The target is a tetratricopeptide repeat protein from Streptomyces.

Target sequence: MAPPLAHSASAGLARQIDALVAEFPAAAAEVSVADLLDDIGMLNHYLQYIAEHMQERFANPDDVGLVERTTLCETAEAAGQIAQAQHHLTTALTYMTSGFRKELMLHSHPHLADDPGLALTIATEKYGEAADRLRKASHWLDSTARTGQRPSTAPPRPRSSPAASTLPARR

Starting minibinder sequence: MRNRKEEDLTEAEKEQVDRAMDVAEEIAEELRDEFGLSEEDMEKVLAEAREKLKNFAGGKRLNQREAIRFFVEQSIEKVKS

Predicted complex (target, then binder):
């Protein structure tokens, strides 16, 4: 039997994150502003996807059992790690684009020179920090997928109880 | 996030999206039985995937099968919801 859509979504996202990290530049010569913007956009997309996914799971809160609560916690941890990775990449972006402002300022302040090699080196470090965060996010998402695949003896809680027996027959 | 319109894409970006859609179709066919997609579902999934891919036109993601797969899977979820 195929796993529920929500659980396969977590595994799919983990694989996508790992693939993204595998393509991150390892050397300053590989860094570009265009790629950096594309990577930041992809992280935004992951965060939006996670938010929508969590909203769907909370759509029926009456039966949110321990397994479901645990997967939501793990998904939230993954989102936090992705947000930290995004912070690192946007920091890299500020270093990579610092010369744009200085070109405008250099008409007035010629002593404000930038070192583009330094910006590329810093951006490479930020990619490394983002990769570490994304590997943690992927770990949380893999954990979420495995938690959701467990045969739960506690389906979304609470199970139908005698309290509901004041109503017409129920299962 | 704002969707890019088709007329806002350069010819190179349109070609990139078209090539990525060929890959998206392959992936959707691989996933069809797993998700129980009818022919009508497949058409909706591919239309949705194209909208998502256009937002990343010009970038390297449209050259990466795993990124395209992610967009296809998201599109399946949207169509089946």
């Amino acid at each position: 039997m195929a796993p529920p859509l929500a659980h396969s979504a977590s595994a799919g996202l983990a694989r996508q994150i790992d693939a993204l990290v595998a393509e991150f530049p390892a050397a300053a010569a590989e860094v570009s502003v265009a790629d950096l913007l594309d990577d930041i956009g992809m992280l935004n997309h992951y965060l939006q996807y996670i938010a929508e996914h969590m909203q769907e799971r909370f759509a029926n809160p009456d039966d949110v059992g321990l397994v479901e609560r645990t997967t939501l916690c793990e998904t939230a941890e993954a989102a936090g790690q992705i947000a930290q990775a995004q912070h690192h990449l946007t920091t890299a972006l500020t270093y990579m684009t610092s010369g744009f402002r200085k070109e405008l300022m250099l008409h007035s302040h010629p002593h404000l020179a930038d070192d583009p090699g330094l910006a590329l080196t810093i951006a490479t470090e930020k990619y490394g920090e983002a990769a570490d965060r994304l590997r943690k996010a992927s770990h949380w998402l893999d954990s979420t997928a495995r938690t959701g695949q467990r045969p739960s003896t506690a389906p979304p809680r609470p199970r139908s109880s005698p309290a509901a027996s004041t109503l017409p027959a129920r299962r | 996030m704002r969707n890019r319109k088709e007329e806002d894409l350069t010819e190179a970006e349109k070609e990139q999206v078209d090539r990525a859609m060929d890959v998206a179709e392959e992936i959707a066919e691989e996933l069809r039985d797993e998700f129980g997609l009818s022919e009508e579902d497949m058409e909706k999934v591919l239309a949705e995937a194209r909208e998502k891919l256009k937002n990343f036109a010009g970038g390297k993601r449209l050259n990466q099968r795993e990124a395209i797969r992610f967009f296809v899977e998201q599109s399946i979820e949207k169509v089946k919801s």

All structures and binding effects described here are computed predictions, and none is an experimental measurement.

## Step 1: Positions 59, 60 and 69

In the binder, arginine in place of Gly59, histidine in place of Lys60 and aspartate in place of Arg69 are together predicted to be unfavorable for binding. The first two lie in a loop, and the last reverses a charge on helix 3. Neither sequence docks reliably, so contacts cannot explain the result. The starting design remains the parent sequence, the best so far and the basis for the next mutation.

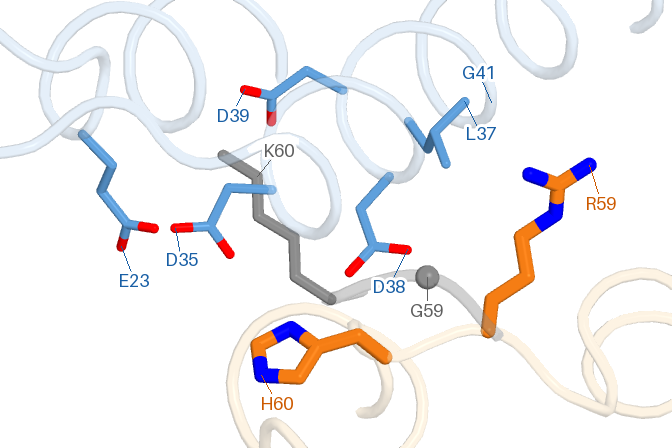
Binder mutations to Arg59 and His60 near target Asp35, Asp38 and Asp39, with old side chains gray, new ones orange and target residues blue. These views use one predicted model apiece and draw its polar contacts as dashes; only those that persist from model to model count as bonds in the text.

## Step 2: Position 74

Calculations indicate that histidine in place of Gln74 disfavors complex formation. A ring replaces a flexible amide on helix 3, but the binder's placement stays uncertain, and glutamine is retained.

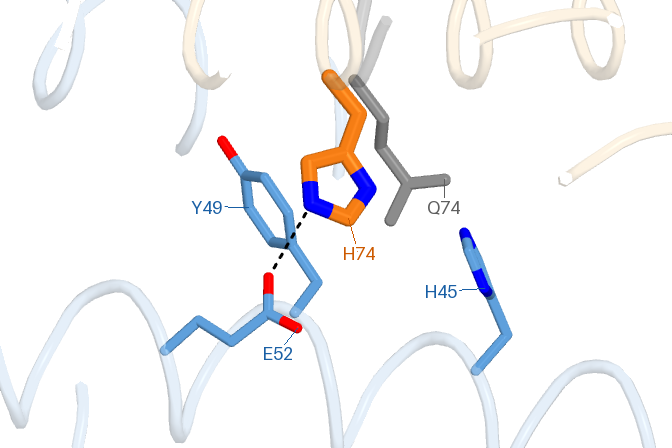
Histidine in place of binder Gln74, near target His45, Tyr49 and Glu52.

## Step 3: Positions 66 and 77

With methionine in place of Glu66 and aspartate in place of Glu77, the target is expected to be bound less well than by the parent sequence. Helix 3 loses one acidic side chain and has another shortened. No dependable structure shows which matters, and both mutations are dropped.

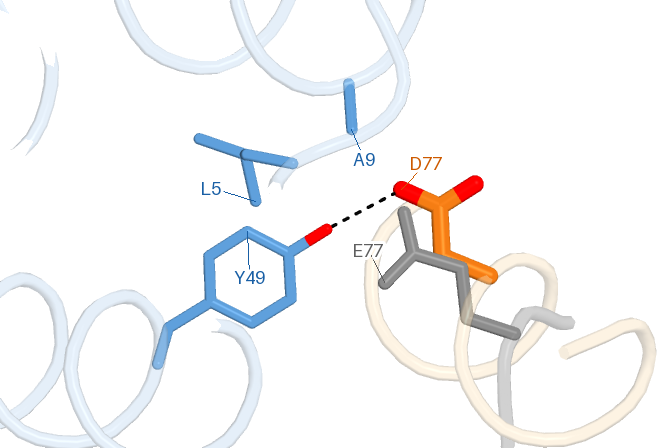
Aspartate in place of binder Glu77, near target Leu5, Ala9 and Tyr49.

## Step 4: Positions 60 and 61

Glutamine in place of both Lys60 and Arg61 amounts to a predicted setback. The loop gives up two positive charges, although without a settled binding mode the loss cannot be traced to particular partners.

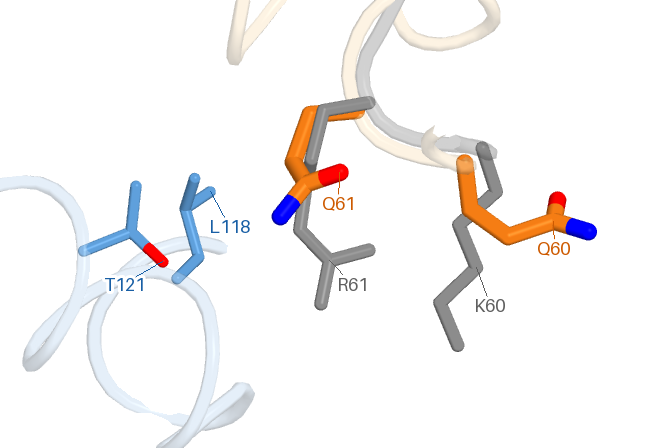
Binder mutations to Gln60 and Gln61 near target Leu118 and Thr121, with the old binder overlaid on the new pose.

## Step 5: Positions 60 and 77

Given leucine in place of Lys60 and phenylalanine in place of Glu77, the binder is predicted to bind worse. Exchanging charges for hydrophobic groups in the loop and helix 3 produces no well-defined complex.

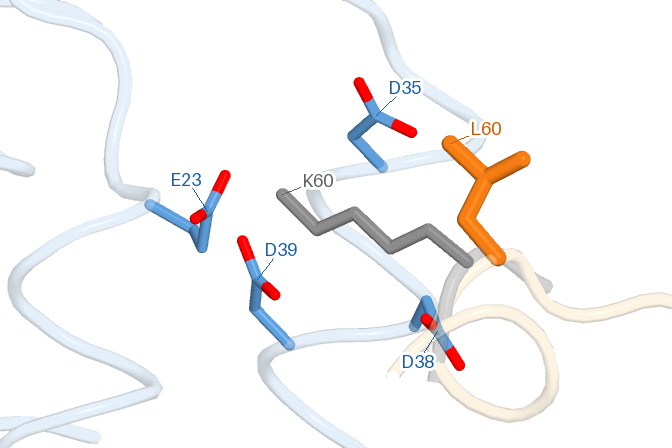
Leucine in place of binder Lys60, near target Glu23, Asp35, Asp38 and Asp39.

## Step 6: Position 77

Modeling suggests that the binder loses affinity with phenylalanine in place of Glu77. This helix 3 mutation is therefore unfavorable even without the loop change, though the docking is too uncertain to say why.

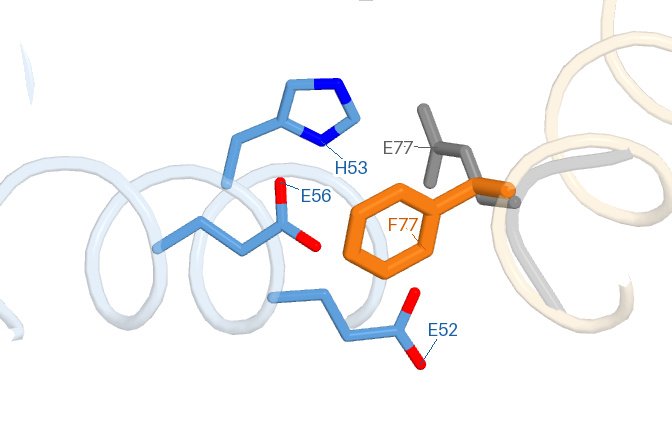
Phenylalanine in place of binder Glu77 near target Glu52, His53 and Glu56, with the old binder overlaid on the new pose.

## Step 7: Positions 60, 71 and 73

Threonine in place of Lys60, arginine in place of Phe71 and aspartate in place of Glu73 are computed to be unfavorable for binding. The loop loses a charge, while helix 3 loses an aromatic ring and has an acid shortened. Again there are no trustworthy contacts to interpret, and the parent sequence stands.

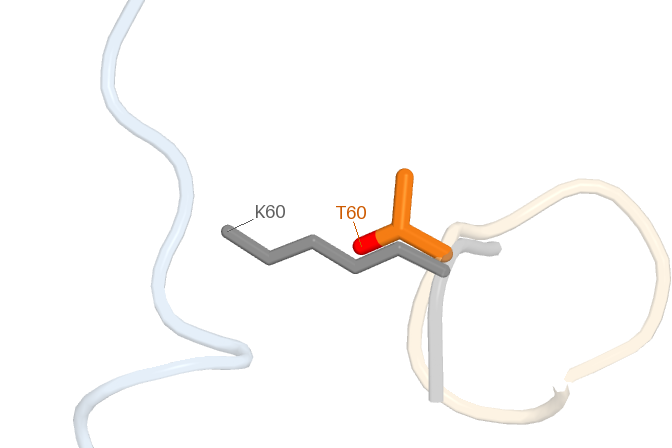
Threonine in place of binder Lys60, with the old binder overlaid on the new pose.

## Step 8: Position 52

Calculations indicate that isoleucine in place of Lys52 favors complex formation. The binder now adopts a well-defined position on the target, yet Ile52, on helix 2, only grazes target His45. So slight a contact suggests an indirect effect, perhaps better local packing once a hydrophobic group replaces the flexible, charged lysine. Ile52 joins the parent sequence.

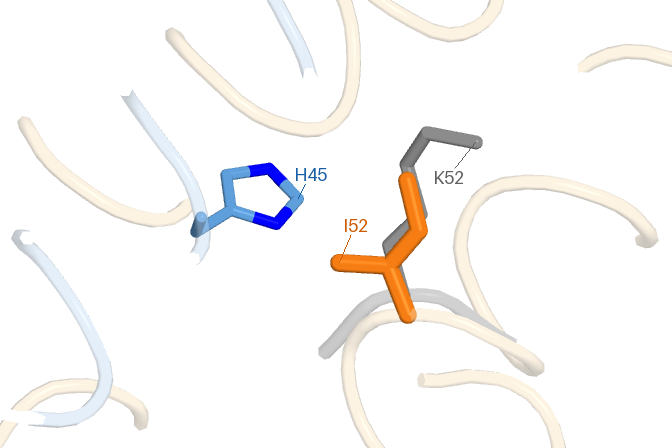
Isoleucine in place of binder Lys52, near target His45.

## Step 9: Positions 61, 70 and 77

With glutamine in place of Arg61 and tyrosine in place of both Phe70 and Glu77, the target is expected to be bound far less well than by the parent sequence.

In the parent, loop residue Arg61 forms salt bridges with target Asp38 and Asp39 and lies against Met42. On helix 3, Phe70 nestles among target Leu13, Gln16, His45, Tyr46 and Tyr49, while binder Glu77 hydrogen-bonds to target Tyr49 and His53. The variant alters all these sites and no longer docks reliably, so no single mutation can be blamed.

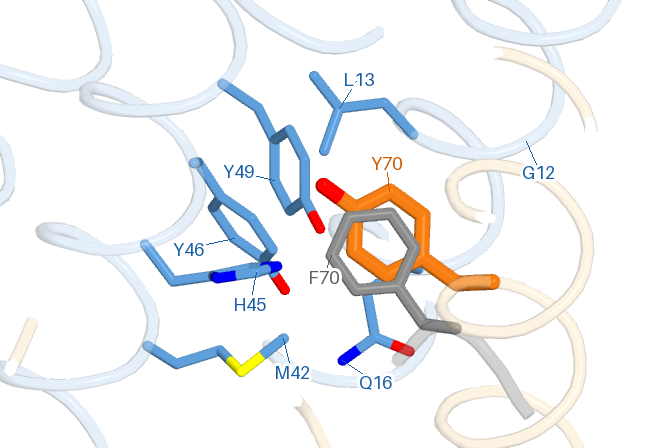
Tyrosine in place of binder Phe70, near target Leu13, Gln16, His45, Tyr46 and Tyr49.

## Step 10: Position 70

Valine in place of Phe70 is a large predicted setback. The defined binding mode disappears with this mutation alone. Valine is hydrophobic but probably too short to span the surface between target Leu13, Tyr46 and Tyr49, and its branched shape suits a helix less well. Phe70 stays.

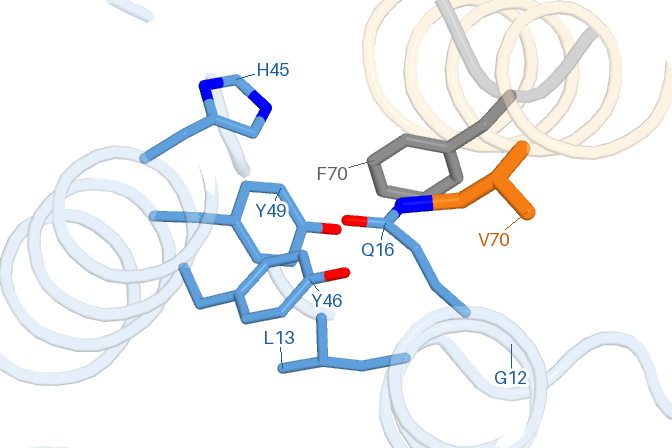
Valine in place of binder Phe70, near target Leu13, Gln16, Tyr46 and Tyr49.

## Step 11: Positions 61 and 70

Given histidine in place of Arg61 and tryptophan in place of Phe70, the binder is predicted to bind far better. His61 gives up the arginine's salt bridges but still rests against target Asp38 and Met42, and it hydrogen-bonds to the Asp38 backbone. The backbone of binder Lys60 also gains a hydrogen bond to that aspartate.

Trp70 brings a larger ring to the same target residues that phenylalanine touches. Meanwhile, binder Glu66 loses its backbone hydrogen bond to target Gln16, and binder Phe71 leaves target His45. The gain may come from a better-seated loop, the larger ring or both. Both mutations are carried forward.

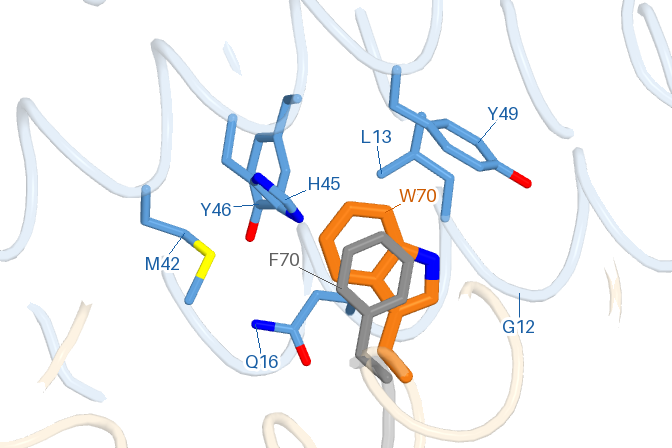
Tryptophan in place of binder Phe70, near target Leu13, Gln16, His45, Tyr46 and Tyr49.

## Step 12: Positions 61, 67 and 70

With tyrosine in place of His61, glutamine in place of Ala67 and phenylalanine in place of Trp70, modeling suggests a large loss of affinity. Tyr61 reaches target Leu20 and hydrogen-bonds to Asp39, but lacks the bond to the Asp38 backbone. Gln67, on helix 3, brushes more of the target than alanine without packing firmly.

Binder positions 70 and 74 stop packing against target His45, although the contacts of binder Glu66 and Phe71 lost in step 11 return. The three effects cannot be separated, and none of the mutations is kept.

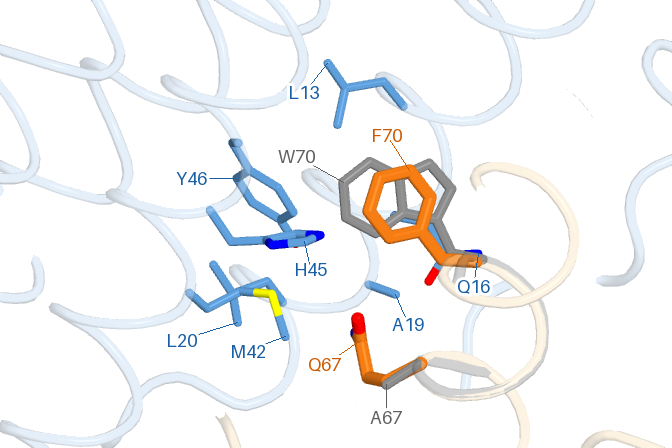
Binder mutations to Gln67 and Phe70 near target Gln16, Met42 and Tyr46, with the old binder overlaid on the new pose.

## Step 13: Position 67

Isoleucine in place of Ala67 is predicted to be strongly unfavorable for binding. Alanine only skims target Gln16 and Met42, whereas isoleucine presses against Met42. The backbone of binder Glu66 regains its bond to target Gln16, but binder Glu73 loses a salt bridge with target Arg15. Extra bulk here may disturb the seating of helix 3, which would also fit the glutamine variant. Ala67 is retained.

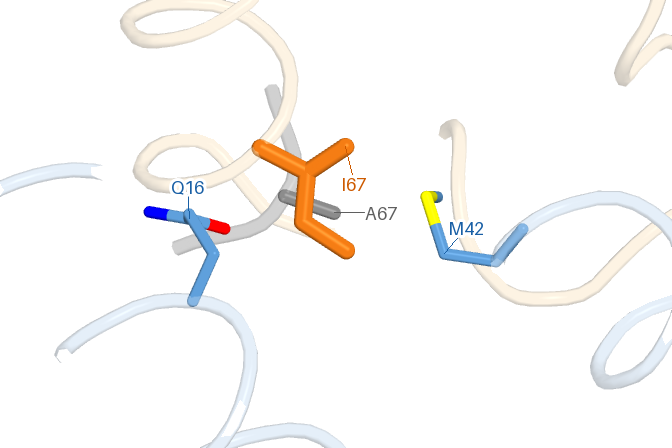
Isoleucine in place of binder Ala67, near target Gln16 and Met42.

## Step 14: Position 61

Calculations indicate that phenylalanine in place of His61 is roughly neutral toward complex formation. The new ring keeps contact with target Asp38 and Met42 and adds Leu20, but cannot hydrogen-bond to the Asp38 backbone. Binder Lys60 also loses its packing against target Asp35. The added hydrophobic contact plausibly offsets these losses, and the parent sequence keeps histidine.

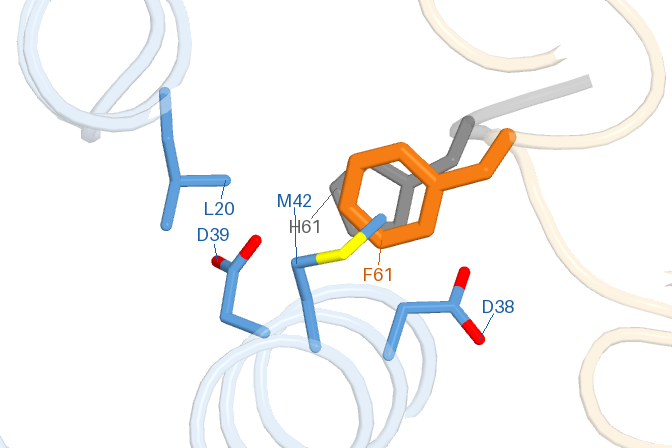
Phenylalanine in place of binder His61, near target Leu20, Asp38, Asp39 and Met42.

## Step 15: Positions 59, 66 and 70

With serine in place of Gly59, methionine in place of Glu66 and phenylalanine in place of Trp70, the target is expected to be bound better than by the parent sequence. Ser59, like glycine, scarcely meets target Asp38. Met66 forfeits a salt bridge with target Arg15 but stays against Ala19, whose methyl group may suit a nonpolar neighbor. Phe70 touches the same residues as tryptophan.

Elsewhere, binder His61 gains a hydrogen bond to target Asp39, and binder Glu77 gains one to target His53 while losing its packing against Tyr49. Binder Phe71 replaces Gln74 in packing against target His45. All three mutations enter the parent sequence, with the credit undivided.

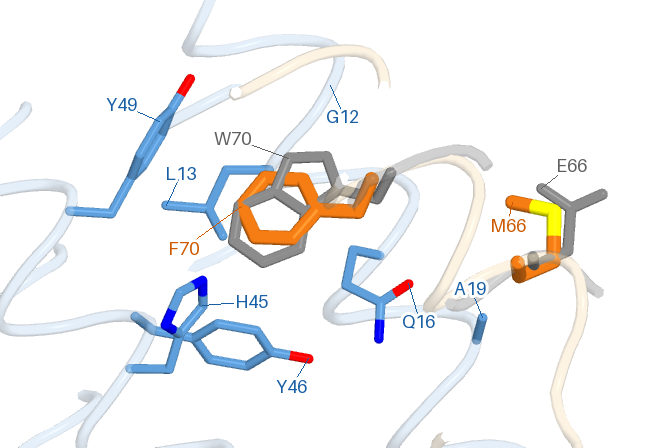
Binder mutations to Met66 and Phe70, near target Leu13, Gln16, Ala19 and Tyr49.

## Step 16: Position 58

Histidine in place of Gly58 amounts to a large predicted setback. Either residue makes only glancing contact with target Asp38. However, binder His61 loses its bond to the Asp38 backbone, and binder Phe70 parts from target His45. Glycine permits backbone angles that other residues resist, so the loop may need it to hold its shape. Gly58 stays.

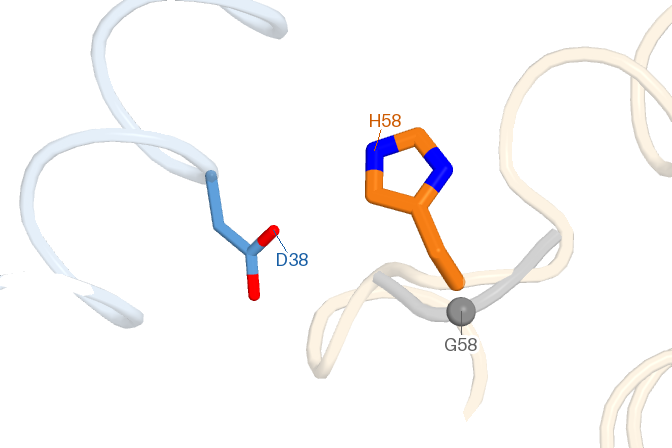
Histidine in place of binder Gly58, near target Asp38.

## Step 17: Positions 60, 70 and 77

Given tyrosine in place of Lys60, glycine in place of Phe70 and leucine in place of Glu77, the binder is predicted to bind far worse. Tyr60 preserves the contacts with target Asp35 and Asp38 but exchanges the Asp39 salt bridge for a hydrogen bond. Gly70 retains only a faint touch on target Gln16. Leu77 trades hydrogen bonds to target Tyr49 and His53 for packing against Leu5 and Ala9.

The binder shifts, and new contacts from its Phe56, Ser59 and Gln74 do not compensate. Step 10 makes the missing ring a likely contributor, though it is not isolated here. The parent sequence is unchanged.

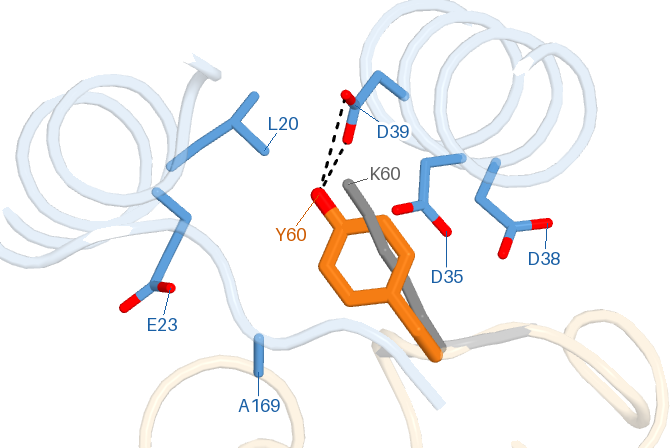
Tyrosine in place of binder Lys60, near target Asp35, Asp38 and Asp39.

## Step 18: Position 71

Modeling suggests that, with valine in place of Phe71, the binder loses much of its affinity. This helix 3 ring lies against target Met42 and His45, and without it no reliable complex emerges. As at position 70, valine is probably too small to cover the surface, and the mutation is dropped.

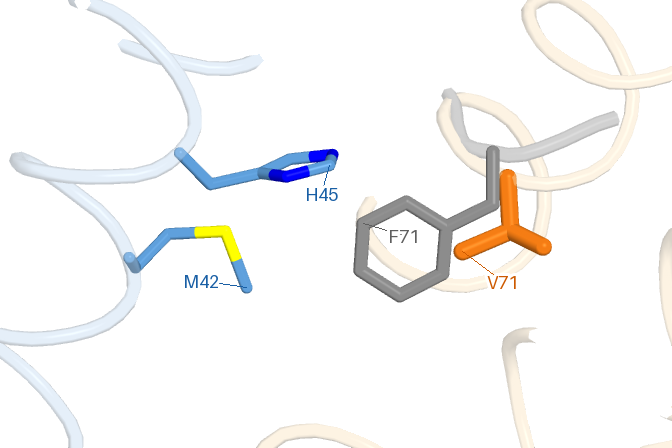
Valine in place of binder Phe71, near target Met42 and His45.

## The resulting design

The best design comes from step 15 and is predicted to bind far better than the start, from which it differs by Ile52, Ser59, His61 and Met66.

Final sequence: MRNRKEEDLTEAEKEQVDRAMDVAEEIAEELRDEFGLSEEDMEKVLAEAREILKNFAGSKHLNQRMAIRFFVEQSIEKVKS

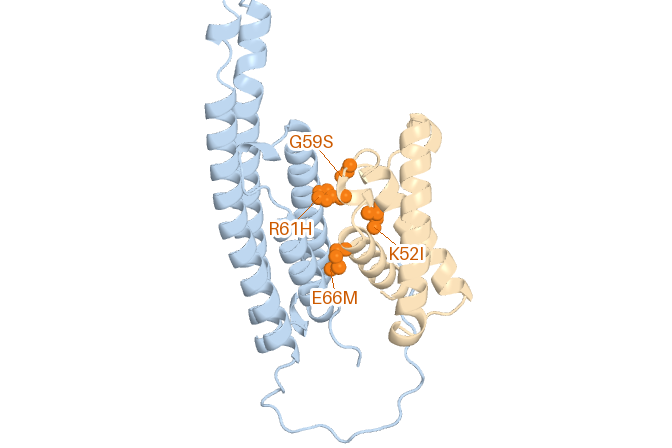
The final complex, with the target pale blue, the binder pale orange and side chains that differ from the start as orange spheres.

The predictions favor an aromatic center on the binder. Position 70 takes phenylalanine or tryptophan against target Leu13, Gln16, His45, Tyr46 and Tyr49, while binder Phe71 and the unvaried Phe56 cover target Met42 and His45. Polar side chains border this center: binder Glu73 pairs with target Arg15, Gln74 with target His45, and Glu77 with target Tyr49 and His53.

Facing target Asp35, Asp38 and Asp39, the favored binder loop carries Lys60 and histidine at position 61, where phenylalanine does about as well. Isoleucine is preferred to lysine at position 52, whereas Ser59 and Met66 are supported only as part of a combination. The predictions argue against shrinking the rings at positions 70 and 71 and against adding bulk at Gly58 or Ala67, even though those small residues hardly touch the target.